# Designing a minibinder for the exodeoxyribonuclease 7 small subunit

A phenylalanine sits partway along a helix in the exodeoxyribonuclease 7 small subunit of Endomicrobium trichonymphae. Its ring belongs to a long hydrophobic strip, rich in leucine and edged with charged residues, and that strip is our target site. The structures and binding outcomes described here all come from computation, not measurement.

The target sequence: MNKKQLNFEKSLKKLEEIVSEIENADPDLDKALALFAEGAELIKSCLAKLNETKKKIEVIISSGKTEFFKE

The starting design, a 94-residue helical minibinder: NRIYKLYLARLIRLSILLGEALYDKILKNAPNDKEAKEKLFNKFEKEKEELFKEFKKIAKEDDDDDDEELKEVIEEYRRKVREIRRAYRRARRQ

Predicted starting complex, target first:
């Protein structure tokens, strides 16, 4: 796995932990909103990383060449 | 492409679970204060709408090779957001 995949897996694990905290730890509303905001920001960060990776692959394919790019 | 779409699908499903967890918390712990409930739900809806726009943008830029599977995951997200909104409207009317 390359470095971007490892960071993405860590982000997904953290998201799973955030969901579990809201569901199981029974936080108050202020804590639940803080956890939700953290999760939403992490989701946005993950989407930005995914979109960046997709654009790199599309540029290579669009130039008429097929290459495995680091992944 | 395949790893990218797998990660996107996992991310969308986690976003659904995150939204459901918060919504349940709002329903259980928001007291009879309708203003507080509405304020919290509006913040939730705003965040989910922003995420839906991002998911849809990425899917629109997708080419032909996995269009159906990704499309289904995004439709699942849209259905869940609508279900939460409908449940809130019913609770608000009562």
């Amino acid at each position: 796995m390359n470095k971007k995949q490892l960071n993405f897996e860590k982000s997904l694990k953290k998201l799973e932990e955030i969901v579990s905290e809201i569901e199981n730890a029974d936080p108050d509303l202020d804590k639940a909103l803080a956890l939700f905001a953290e999760g939403a920001e992490l989701i946005k960060s993950c989407l930005a990383k995914l979109n960046e990776t997709k654009k790199k692959i599309e540029v290579i394919i669009s130039s008429g060449k097929t290459e495995f790019f680091k992944e | 492409n395949r790893i990218y779409k797998l990660y996107l699908a996992r991310l969308i499903r986690l976003s659904i679970l995150l939204g459901e967890a918060l919504y349940d918390k709002i329903l259980k712990n928001a007291p009879n204060d309708k203003e507080a409930k509405e304020k919290l739900f509006n913040k939730f809806e705003k965040e989910k709408e922003e995420l839906f726009k991002e998911f849809k943008k990425i899917a629109k830029e997708d080419d032909d090779d996995d269009d159906e599977e990704l499309k289904e995951v995004i439709e699942e997200y849209r259905r869940k957001v609508r279900e939460i909104r409908r449940a809130y409207r019913r609770a608000r009317r009562q």

That phenylalanine is the target's F36, and the binder's first and second helices both reach it. A script chooses the substitutions, and each candidate is built on the running best and compared with it.

Candidate 1. The predicted effect of Y7N and L22F on binding, judged against the starting design, is an improvement. Both sit in the binder's first helix. Y7 lies against the target's F8, E9 and L12 and hydrogen-bonds to E9, while the smaller asparagine keeps only F8. At position 22, leucine touches the target's A32, L33 and F36, whereas phenylalanine concentrates on F36. Pairing two aromatic rings may help, but the substitutions arrive together, so neither can take the credit. Both carry forward.

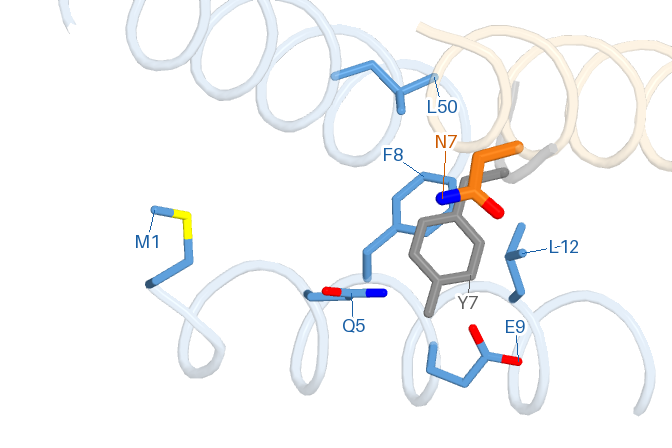
Y7N, with the old side chain in gray, the new one in orange and target residues, including Q5, F8, E9 and L12, in blue. Only one of the repeated predictions is pictured each time, with dashes for its possible hydrogen bonds; some don't hold up in repeat predictions, and the text doesn't count them.

Candidate 2. In summary, A36V and E50S move predicted binding in neither direction. In the binder's second helix, position 36 has no consistent target contact as alanine or valine, and position 50 only grazes the target's K44 as glutamate or serine. There seems to be little to gain or lose, and the running best stands.

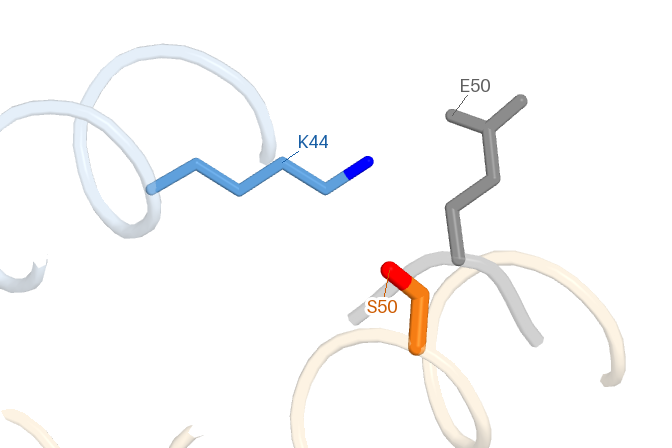
E50S beside the target's K44.

Candidate 3. Here's the takeaway for S15K and F22V: predicted binding deteriorates. Lysine reaches the target's I43, which serine only brushes, bringing a charged residue to a hydrophobic patch. Valine still meets the target's F36 but offers less surface than a ring. Either could be costly, and the binder's E47 also loses its salt bridge to the target's K44. Neither is kept.

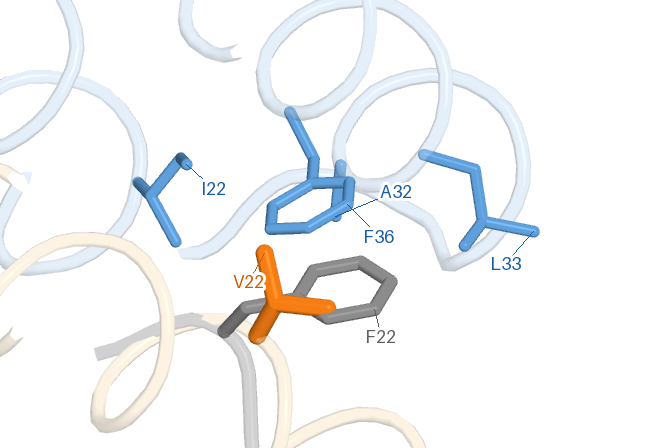
F22V with the target's I22, A32, L33 and F36.

Candidate 4. When S15G and D62S are modeled, the complex is destabilized. Like serine, glycine scarcely reaches the target's I43, but its flexibility may weaken the first helix. In a binder loop, S62 gives up the contact that D62 makes with the target's K54. The pair is dropped.

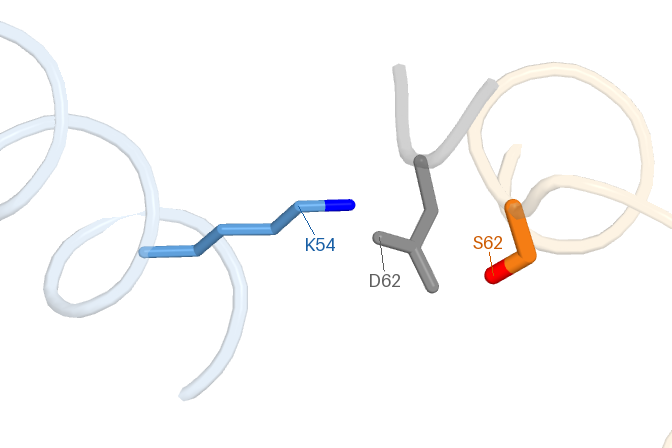
D62S near the target's K54.

Candidate 5. For L8E and D62N, the computed change in binding is a large decrease. Position 8 still meets the target's L50, but a leucine pairing becomes a carboxylate against a greasy side chain, probably a poor exchange. N62 also loses the loop's contact with the target's K54, so the blame may be shared. Both are discarded.

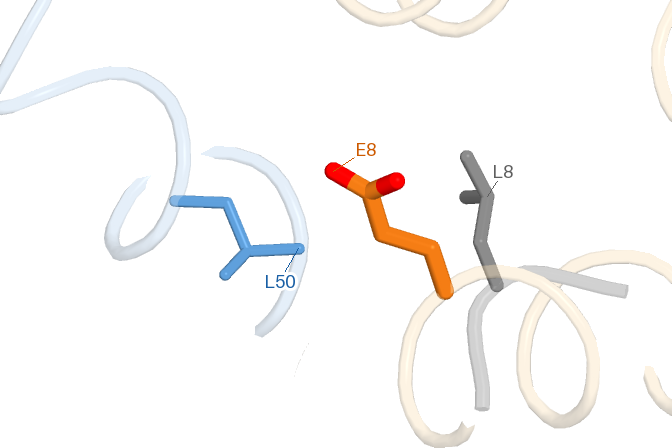
L8E beside the target's L50, with the old binder laid onto the new pose.

Candidate 6. The verdict on L8M and L18A is greatly reduced predicted binding. In the running best, L8 touches the target's L50, and L18 nestles among its V19, F36 and G39. The candidate yields no reliable arrangement of the complex, so there are no new contacts to read. Alanine plausibly leaves a hollow in the interface, though methionine may contribute to the loss. Neither survives.

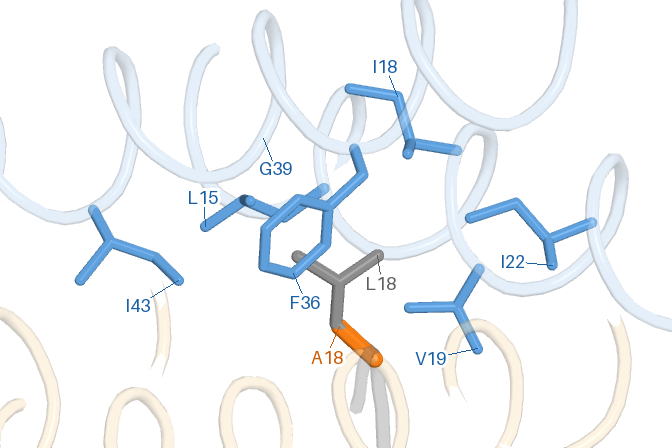
L18A amid target residues including V19, F36 and G39.

Candidate 7. Judged against the running best, the expected effect of F44L and E47T is an improvement in binding. Both lie in the second helix. L44 preserves the contact with the target's F36, and T47 joins it there, replacing glutamate's salt bridge to the target's K44. The binder's L51 and F55 also gain contacts with the target's K44 and I43, respectively. Smaller side chains may let this helix settle more snugly. Both join the running best.

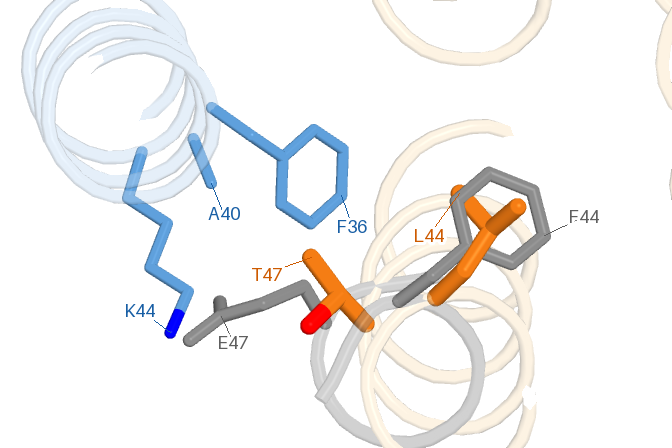
E47T and F44L with the target's F36, A40 and K44.

Candidate 8. The short version for L14A and L17R is no real movement in predicted binding. In the first helix, L14 covers the target's L12, L15 and E16, while alanine retains only L15. L17 hardly reaches the target's V19, whereas arginine rests on it and forms a salt bridge with nearby E23. A loss and a gain may be cancelling out. The running best is unchanged.

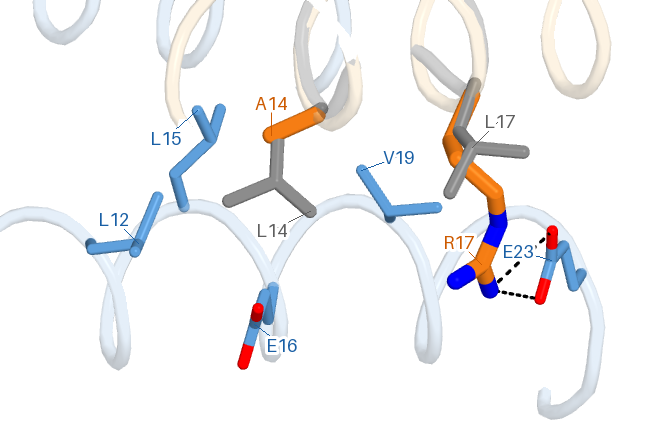
L14A and L17R facing the target's L12, L15, E16, V19 and E23.

Candidate 9. The takeaway for L17R and K48M is that modeled binding improves. Arginine again turns a marginal position into contacts with the target's V19 and E23, this time with the binder's L14 intact. Its long stem and positive tip seem suited to a hydrophobic spot bordered by acids. Position 48, in the second helix, has no persistent contact here as lysine or methionine, but a contribution cannot be excluded. Both are kept.

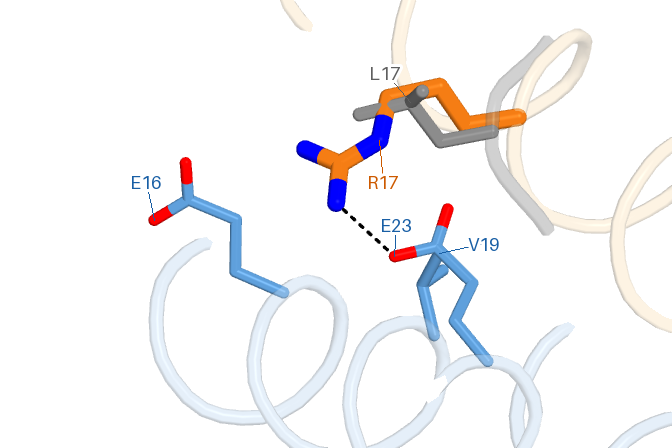
L17R with the target's E16, V19 and E23.

Candidate 10. When I3L and E54L are modeled, the stability of the complex is essentially unaffected. L3 touches the target's Q5, where isoleucine has no regular partner, and L54 turns glutamate's glancing contact with the target's L47 into a fuller one. These additions may be too peripheral to matter, and neither is adopted.

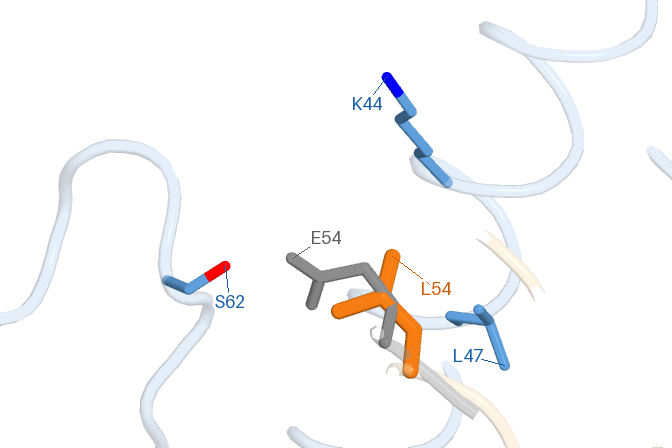
E54L with the target's K44, L47 and S62.

Candidate 11. With N29K and A91V, computed binding registers an increase. At the end of the first helix, lysine keeps asparagine's contact with the target's L29 and adds a salt bridge to D26 in a target loop. Position 91, in the binder's third helix, has no lasting target contact either way. The charge pair is the more visible explanation, although it is not tested alone. Both carry forward.

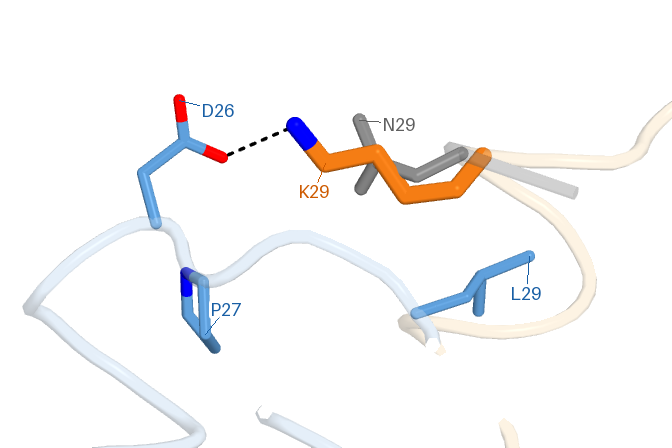
N29K beside the target's D26, P27 and L29.

Candidate 12. The verdict on R10K and A21L is reduced binding in the prediction. Position 10 stays against the target's L12 but switches its salt bridge from E9 to E16, while the binder's R17 loses its own bridge to that glutamate. A21 touches just the target's I22, and leucine spreads onto V19 and E23 too. Competition for the target's E16, or crowding along the first helix, could explain the decline. The pair is set aside.

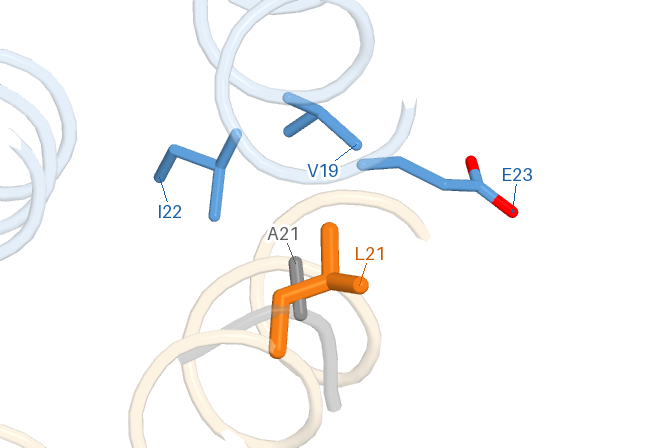
A21L against the target's V19, I22 and E23.

Candidate 13. The predicted effect of L18Y and L51F, relative to the running best, is a reduction in binding. Tyrosine keeps leucine's partners, adds the target's A40 and I43, and hydrogen-bonds to the target backbone at F36 and A40. F51 also adds the target's A40 to existing contacts with I43 and K44. Elsewhere, the binder's Y4 and F55 lose the target's L50 and I43, respectively, suggesting that the extra bulk shifts the fit. Neither is retained.

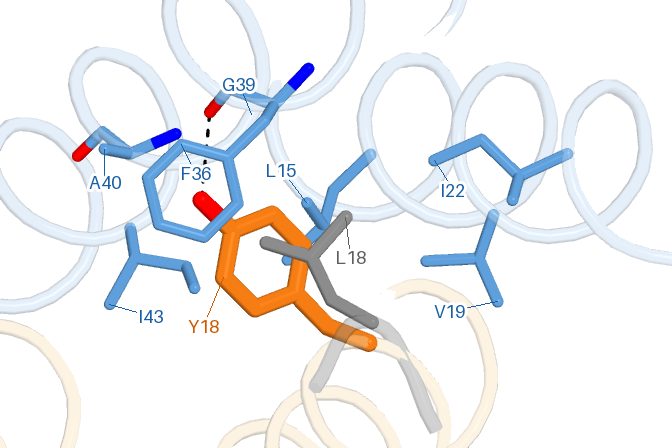
L18Y among target residues including V19, F36, G39, A40 and I43.

Candidate 14. Summing up A21V and F22I, the direction of predicted binding is downward. Valine extends alanine's contact with the target's I22 to V19 and E23. Isoleucine touches the target's A32, L33 and F36, as F22 does by this stage, so these contacts alone don't explain the decline. Both newcomers branch close to the backbone, which helices tend to disfavor, and enlarging position 21 may again cause crowding. The running best stays.

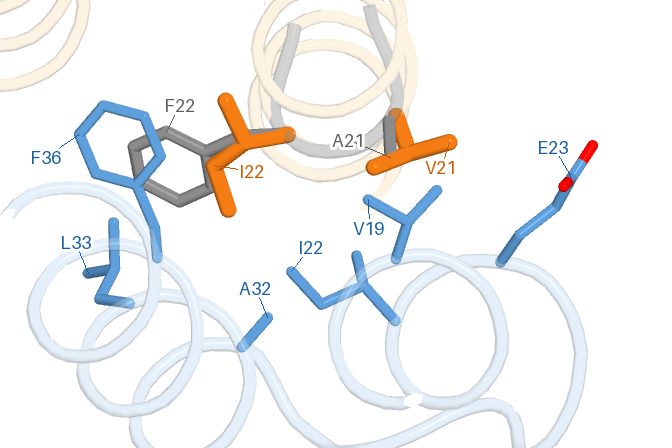
F22I and A21V with the target's V19, I22, E23, A32, L33 and F36.

Candidate 15. Here's the takeaway for N7Y and I58F: binding is expected to weaken. N7 now hydrogen-bonds to the target's Q5 and touches F8. Tyrosine bonds to the target's E9 instead and covers more surface, including L12 and L50. In the second helix, F58 keeps the target's L47 and adds N51, but loses isoleucine's backbone hydrogen bond with K54. Larger rings may displace their neighbors, since the binder's L14 also loses the target's L12. Both are dropped.

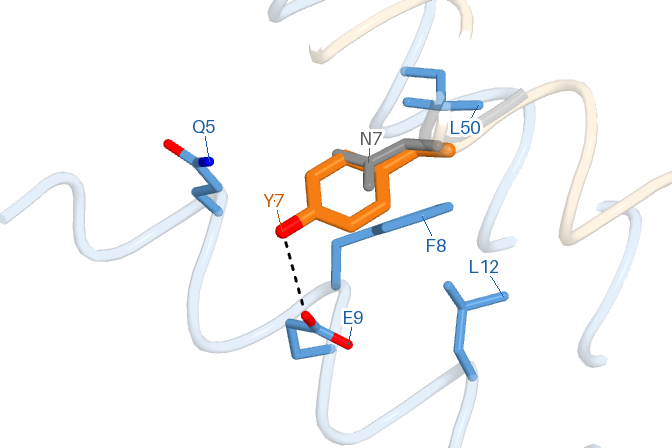
N7Y with the target's Q5, F8, E9, L12 and L50.

Candidate 16. When Y4I and R17L are modeled, the complex is about as stable as before. Position 4 keeps the target's K54 and trades L50 for T53. L17 gives up arginine's salt bridges to the target's E16 and E23 and only skims V19. Either those bridges are worth little or isoleucine compensates, and the contacts cannot say which. Neither substitution is taken up.

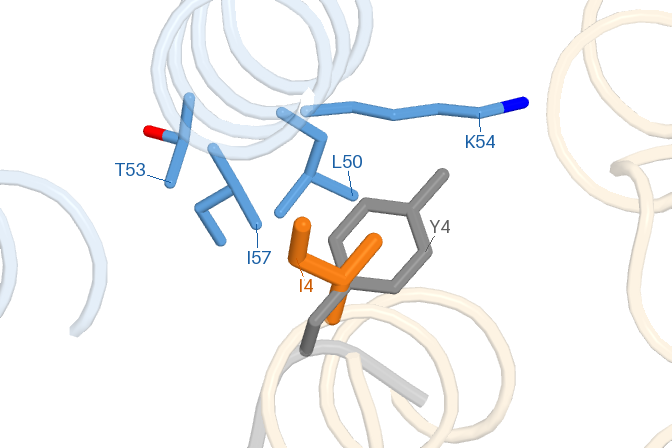
Y4I with the target's L50, T53, K54 and I57.

The overall best is candidate 11, which carries Y7N, L17R, L22F, N29K, F44L, E47T, K48M and A91V. It is predicted to bind far better than the starting design, and its interface is modeled with confidence.

Its sequence: NRIYKLNLARLIRLSIRLGEAFYDKILKKAPNDKEAKEKLFNKLEKTMEELFKEFKKIAKEDDDDDDEELKEVIEEYRRKVREIRRAYRRVRRQ

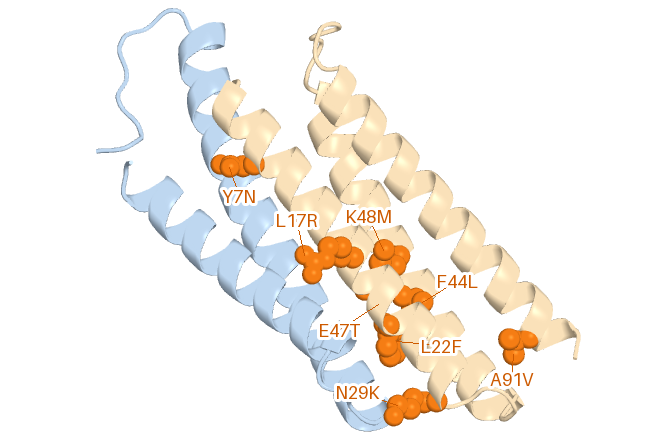
The whole final complex, with the target in pale blue, the binder in pale orange and side chains that differ from the start as orange spheres.

So what does this target want? The predictions favor a hydrophobic binder face with carefully sized side chains. Leucines at binder positions 8, 11, 14 and 18 follow the target's strip, supported by L40, L51, F55 and I58 from the second helix. Around the target's F36, the favored combination is an aromatic ring at binder position 22, a small alanine beside it at 21, and moderately sized L44 and T47. The binder's M48 also reaches that ring in the final model.

At the edges, the predictions favor a compact polar residue at binder position 7 and positive residues at 10, 17 and 29, facing the target's E9, E16, E23 and D26, though the evidence for arginine at 17 is mixed. Because the substitutions come in pairs, each of these preferences is an inference. With that caveat, the predictions argue against a charge at binder position 8, lysine or glycine at 15, a much smaller or larger residue at 18, extra bulk at 21, valine or isoleucine at 22, and replacing D62. They also caution against adding bulk simply to touch more of the target.